# Shaping a nanobody against the flavin prenyltransferase UbiX

The starting design is a 120-residue nanobody that has no well-defined position on its target, UbiX, when the two are modelled together. Every structure and outcome described here is computed, and none has been measured.

Target sequence: MYISRVFLGITGASGVIYGVKVLELLKKAGVEVHLSISKTAERVMRLETDYDVEEVKSLADYVWDEHDMTAPPASGSYPIDAVAIVPCSTKTLAAIANGITLNLITRAAEVGLKERRRVVLVIRESPLSLVHIRNMELATMAGAIVMPAAPGFYTRPKTLEELVTTFAGRVLDALGVKHSFTPRWRQAQ

Starting nanobody: QVQLQESGGGLVQAGGSLRLSCAASGSTSNINLTGWYRQAPGKQRELLASIYRRGRTIYADSVKDRFTISRDNAKNTVYLQINSLKPEDTAVYYCNSKSLERGHRNPTYWGQGTQVTVSS

The two are predicted to dock like this:
Amino acid sequence: MYISRVFLGITGASGVIYGVKVLELLKKAGVEVHLSISKTAERVMRLETDYDVEEVKSLADYVWDEHDMTAPPASGSYPIDAVAIVPCSTKTLAAIANGITLNLITRAAEVGLKERRRVVLVIRESPLSLVHIRNMELATMAGAIVMPAAPGFYTRPKTLEELVTTFAGRVLDALGVKHSFTPRWRQAQ
Amino acid sequence: QVQLQESGGGLVQAGGSLRLSCAASGSTSNINLTGWYRQAPGKQRELLASIYRRGRTIYADSVKDRFTISRDNAKNTVYLQINSLKPEDTAVYYCNSKSLERGHRNPTYWGQGTQVTVSS
């Protein structure tokens, strides 16, 4: 396994359940997770889900305050293998696309890009403005993988959890983390 | 600084039951999550059940009908009741704990394991 240490940022957009599922699957895959949850994301988590924020934090190996710019993930010399921001708010996207360091989460993405690591940004916003689209283009040109939270239905999910899990498995694919948690298109045929 | 000691394993006939215990000592007030795992020879360690500080439980699908995790806070002990045992449940059973200590770490502590052997 080449991906053993991942920075996971959870920012303030609808769909924090995707971030929690990615965290769960990363841990199930044996990955060391460095987690940072923005204050806005904590608020969204309480509004959208029954998760206890402290229970979610306990799943990660390390938890960093979003404003702690002295944390190891802020440095390119610290060996984070990949970065995921799930969900990535439109504010966080804009900052990354334009090289603006707002907090540890945007810094970890910036470090990932400059060190040529995989950086996956999961966007949950609809409809999109032209500014959003241009920022997604800029982030892509900088080397990020922009991934709309648009799960496929080919697994014929019966529950919300199944649907979210299918998408989170695709996020792990984009990070380069090997797994078999979800069926692939036509693989089981 | 948490030490975990599993107990309650042994030899049991198929269809039988055991109650495994995970006794914690040291800085136990910081434990936020305790999990039970097993590892059969030549296989990867698998998560069976977890219990959070506030009592929420999570089970692997493979065992949710037969295994029950519980906690006795007075004894700092987490239990795994394992019922309707089958020969394929033969493994070393481990507990671990995740603590939220000072700073930013959630250190993980493992016990030494207890052997469960299920005879036909």

Residues are numbered sequentially along each chain, not by an antibody scheme. Each trial alters the working design, the best so far, and is compared with it.

## The CDR2 and CDR3 loops

Trial 1 combines R56L in CDR2 with N106H in CDR3, and it ranks worse. The nanobody has no reliable placement before or after, so contacts cannot explain the result.

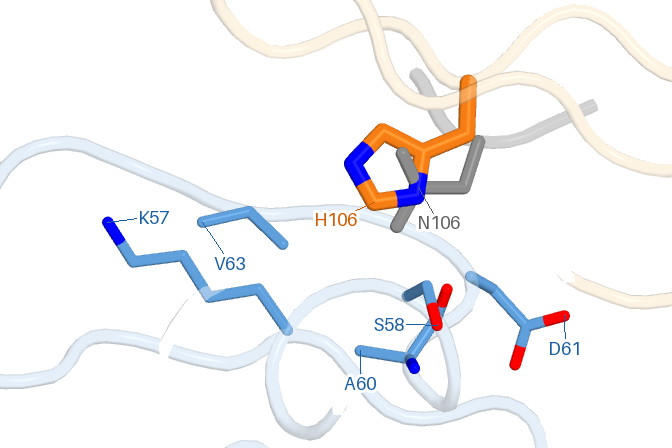
N106H is shown with target K57, S58, A60, D61 and V63; in the close-ups the old side chain is gray, the new one orange and the target blue. Only one of the repeated predictions is pictured each time, with dashes for its possible hydrogen bonds; the text counts only contacts that most of the models share.

Trial 2, Y52H in CDR2 with R105T in CDR3, is also a predicted loss. The placement is still uncertain, leaving nothing to interpret, and the starting design stays.

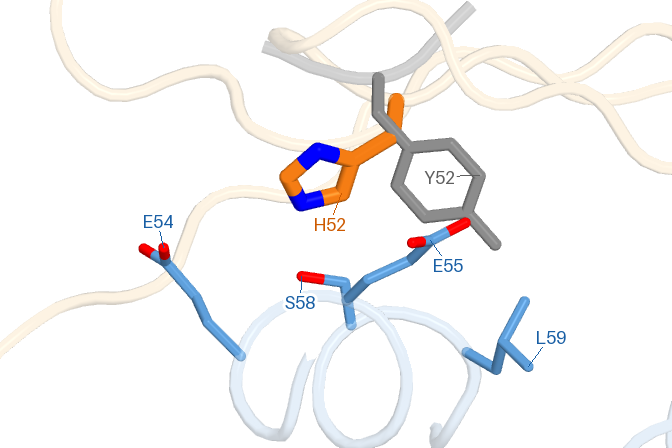
Y52H is shown with target E54, E55, S58 and L59.

Trial 3 makes a single CDR3 change, H104G, and ranks far better. The nanobody now settles on the target, with a backbone-to-backbone hydrogen bond from G104 to V63, in a target strand. Glycine has no side chain and can adopt backbone angles that other residues resist, so it probably lets the loop lie close against the strand. This becomes the working design.

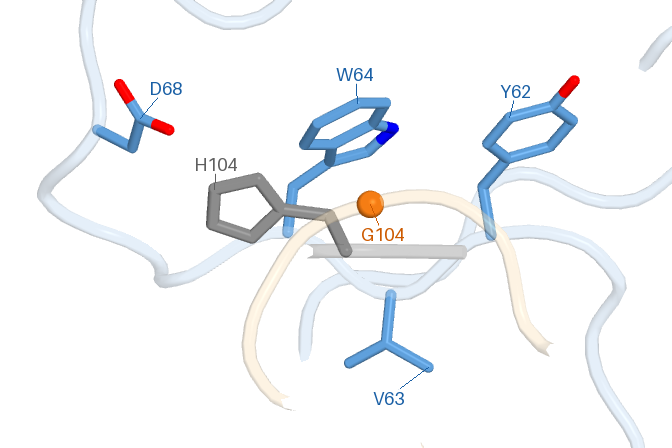
H104G is shown with target Y62, V63, W64 and D68.

Trial 4 pairs K98R with G103N, both in CDR3, and the modelled interaction gets stronger. The binder's K98 only grazed target K27, S58 and L59, whereas arginine hydrogen-bonds to the backbone of target L59 and A60 and forms a salt bridge with D61. Its broad guanidinium group is well suited to serving several acceptors at once.

At binder position 103, glycine had only slight contact with target V63. Asparagine rests against target W64 and hydrogen-bonds to the D65 backbone and to D68. Both changes add plausible interactions, though this trial cannot divide the credit, and both are carried forward.

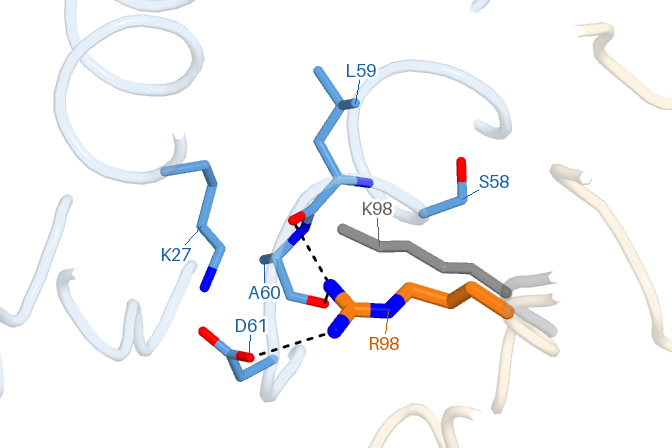
K98R is shown with target K27, S58, L59, A60 and D61.

## CDR1 and the flanks of CDR3

Trial 5, N32T in CDR1 with R98F, is predicted to be deleterious. Threonine keeps asparagine's hydrogen bond and packing with target S58 and adds contact with E55. Phenylalanine, however, gives up arginine's hydrogen bonds and salt bridge and merely brushes target S58 and L59.

CDR2 shifts too: binder R53 gains salt bridges to target D52 and E54 and a backbone hydrogen bond to E55, while binder R56 loses its salt bridge to E55. The missing arginine at 98 is the likeliest cause of the loss, and neither change is kept.

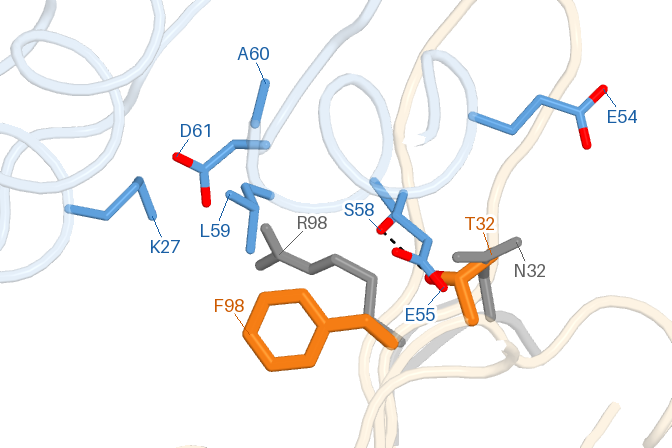
R98F and N32T are shown with target K27, E54, E55, S58, L59, A60 and D61.

Trial 6 introduces E101V and T108D in CDR3 and is superior by the score. Neither position touches the target consistently, before or after, so the contacts offer no direct explanation. Elsewhere, binder L33 gains packing with target L59, and binder R56 with target Y51. Binder R54 trades contact with target D52 for a backbone hydrogen bond to E55, and binder N32 loses its hydrogen bond to target S58. An indirect effect on loop shape is possible. Both changes join the working design.

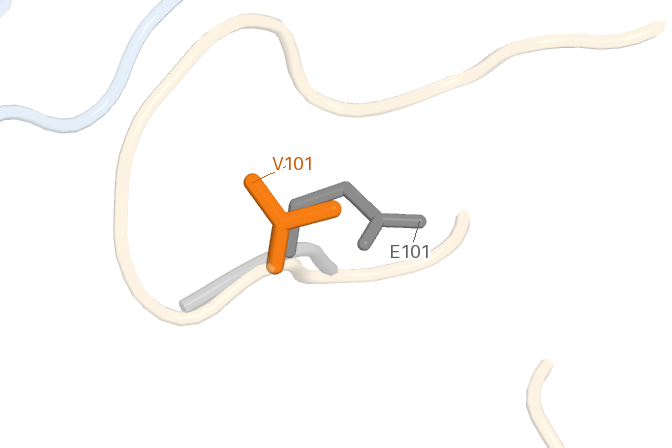
E101V is shown, with no target residue near enough to be drawn.

## The target helix and the strand beside it

Trial 7, R105Y with N106Q in CDR3, ranks worse. Tyrosine lies against target Y62, as arginine did. Glutamine retains asparagine's hydrogen bonds to the backbone of target K57, A60 and D61, and adds packing with D61 and V63.

The losses lie farther away. Although binder N32 regains its bond to target S58, binder R54 and R98 lose hydrogen bonds to target E55 and L59 respectively, and binder L100 leaves S58. The new side chains may nudge the nanobody out of its seat. Both are dropped.

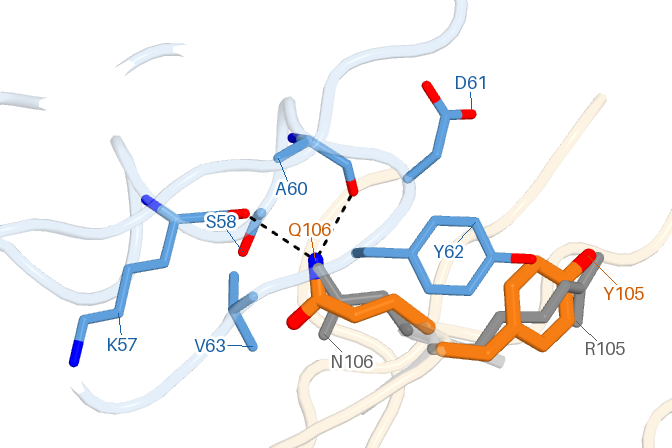
N106Q and R105Y are shown with target K57, S58, A60, D61, Y62 and V63.

Trial 8 combines L33I in CDR1 with Y52H in CDR2 and is predicted to be neutral. Isoleucine makes less contact than leucine with target S58 and L59, while histidine takes over tyrosine's packing against target E55. Binder R56 picks up contact with E55, but the R54 backbone bond and L100's contact with target S58 disappear. This part of the interface seems to tolerate modest substitutions, and the working design stays as it is.

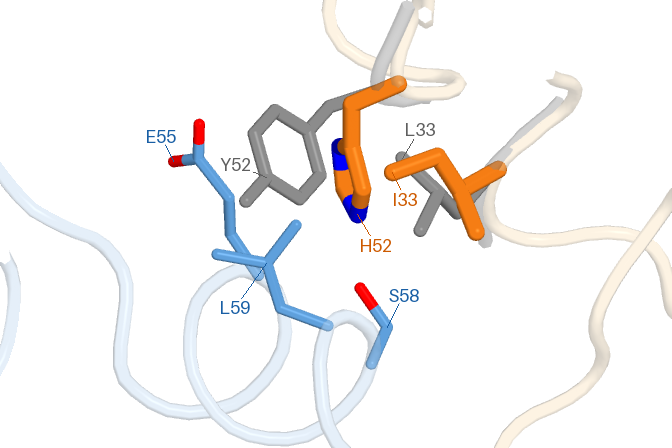
Y52H and L33I are shown with target E55, S58 and L59.

Trial 9 makes S99I and L100Y in CDR3, and the modelled interaction gets weaker. Binder position 99 has no lasting target contact as either residue. Tyrosine at 100 covers the same helix residues as leucine, target E54, K57 and S58, and adds a hydrogen bond to K57. Binder R53, R54 and R98 also gain contacts. The loss is therefore not explained by the contacts, a reminder that having more of them need not improve a design. The pair is discarded.

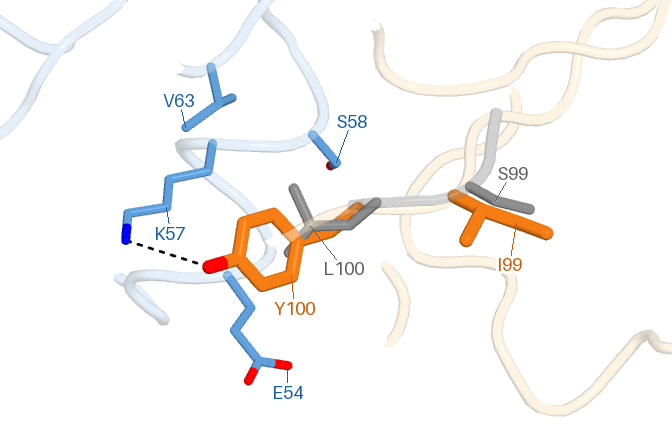
L100Y and S99I are shown with target E54, K57, S58 and V63.

Trial 10, Y52R with G104Q, brings a large predicted loss. Binder Y52 had rested on target E55 and G104 had bonded to the V63 backbone, but now the nanobody cannot be placed with confidence. Restoring a side chain at 104 is the natural suspect given trial 3, although Y52R may contribute. Neither is kept.

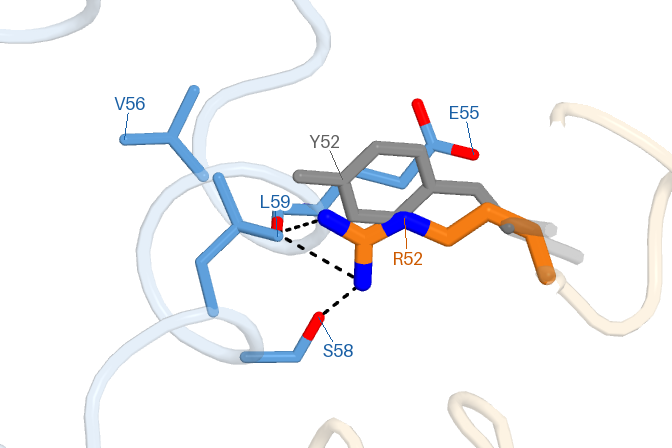
Y52R is shown with target E55, V56, S58 and L59.

Trial 11 pairs L100M with G104S and ranks far worse. Methionine keeps contact with target K57 and S58 but exchanges E54 for V63. Serine loses glycine's backbone bond to target V63 and only skims D61 and Y62.

Binder N103 now makes the V63 backbone bond and loses its bond to target D68, as though the loop had slipped along the strand. Binder Y59 also loses its backbone bond to target K28, and new contacts from binder R53 and R54 do not compensate. Even a small side chain at 104 may be too much, though this trial does not isolate it. The working design is unchanged.

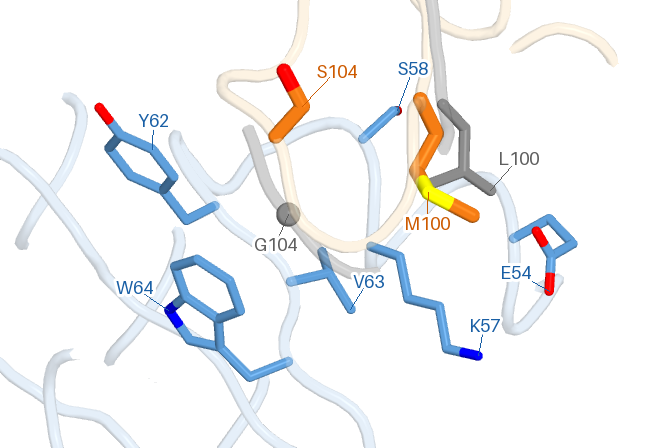
L100M and G104S are shown with target E54, K57, S58, Y62, V63 and W64.

Trial 12, R105G with N106Y, is far inferior by the score. The model no longer finds a dependable placement, where previously binder R105 lay against target Y62 and N106 bonded to the backbone of target K57, A60 and D61. Glycine removes a packing surface, and tyrosine may be too bulky for asparagine's niche. Either could be responsible, and both are dropped.

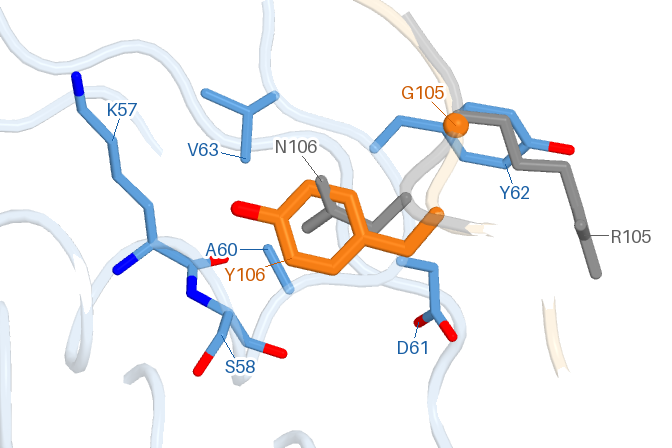
N106Y and R105G are shown with target K57, S58, A60, D61, Y62 and V63.

Trial 13 is the lone reversion R98K, and it is predicted to be deleterious. Lysine makes only glancing contact with target S58 and L59, losing the bonds to the L59 and A60 backbone and the salt bridge to D61. Binder Y59's bond to target K28 goes too. Since both residues are positive, arginine's reach and hydrogen-bonding geometry appear to be what matters, enough to outweigh its closeness to the like-charged target K27. R98 stays.

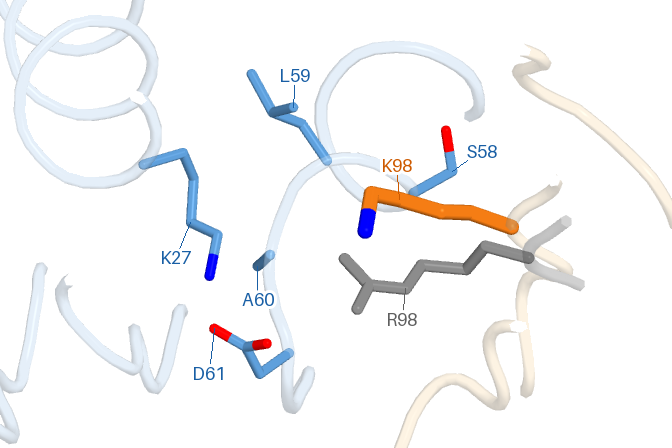
R98K is shown with target K27, S58, L59, A60 and D61.

## CDR2 and the middle of CDR3

Trial 14 combines S50I in CDR2 with L100V, for a predicted gain. Serine had no consistent target contact, whereas isoleucine reaches target K27, whose long hydrocarbon stem offers a nonpolar surface. Valine preserves leucine's contacts with target E54, K57 and S58 using a smaller side chain, and binder R98 gains packing with S58. A closer fit is a reasonable inference, though neither change is tested alone. Both are carried forward.

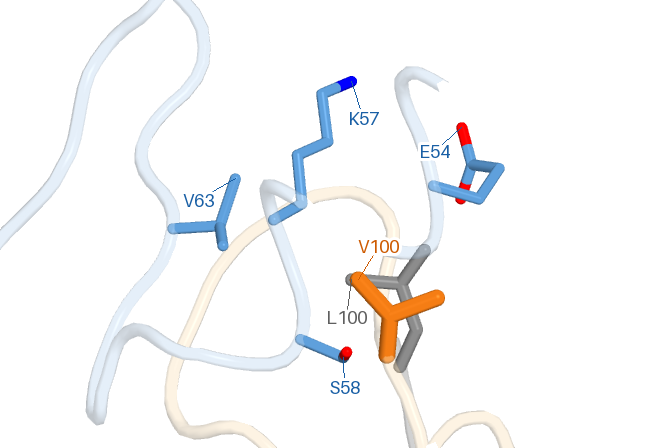
L100V is shown with target E54, K57, S58 and V63.

Trial 15, R56K with N103L, ranks far worse. Lysine keeps arginine's packing with target Y51 and adds a hydrogen bond to it. Leucine is close to asparagine in size, but its side chain cannot hydrogen-bond: the links to target W64, D65 and D68 give way to faint contact with V63 and D65. Binder V100 also leaves target E54. Losing the polar anchor at 103 is the more likely cause, and the pair is rejected.

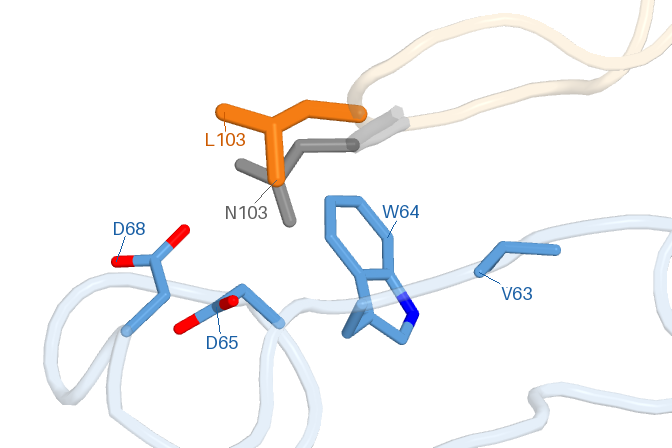
N103L is shown with target V63, W64, D65 and D68.

## The interface as a whole

The best design overall comes from trial 14 and carries S50I, K98R, L100V, E101V, G103N, H104G and T108D. It ranks far better than the start and has a confidently predicted interface.

Final nanobody: QVQLQESGGGLVQAGGSLRLSCAASGSTSNINLTGWYRQAPGKQRELLAIIYRRGRTIYADSVKDRFTISRDNAKNTVYLQINSLKPEDTAVYYCNSRSVVRNGRNPDYWGQGTQVTVSS

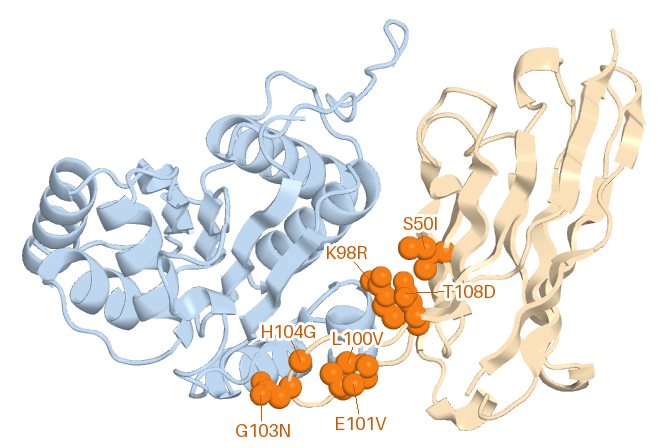
The final complex is shown with the target pale blue, the binder pale orange and side chains that differ from the start as orange spheres.

The predictions favor a CDR3 that follows the target backbone from the end of the helix at K57 into the strand at V63. The firmest preferences, each supported by a single change, are binder glycine at 104 for a close approach to the strand and arginine at 98 for target L59, A60 and D61. Paired changes suggest keeping asparagine at 103 for target W64, D65 and D68, and R105 with N106 along target Y62 and the preceding loop.

Around this core, the favored design sets compact nonpolar side chains against the helices, with binder V100 on target E54, K57 and S58, and I50 on target K27. Binder CDR1 covers target S58 and L59, and CDR2 covers Y51, D52 and E55. Binder Y37, L47, I58 and Y59 meet the target patch formed by E24, K27 and K28.

The models argue against a side chain at binder position 104 and against lysine or phenylalanine at 98. More tentatively, they disfavor a nonpolar residue at 103 and bulky rings at 100 or 106.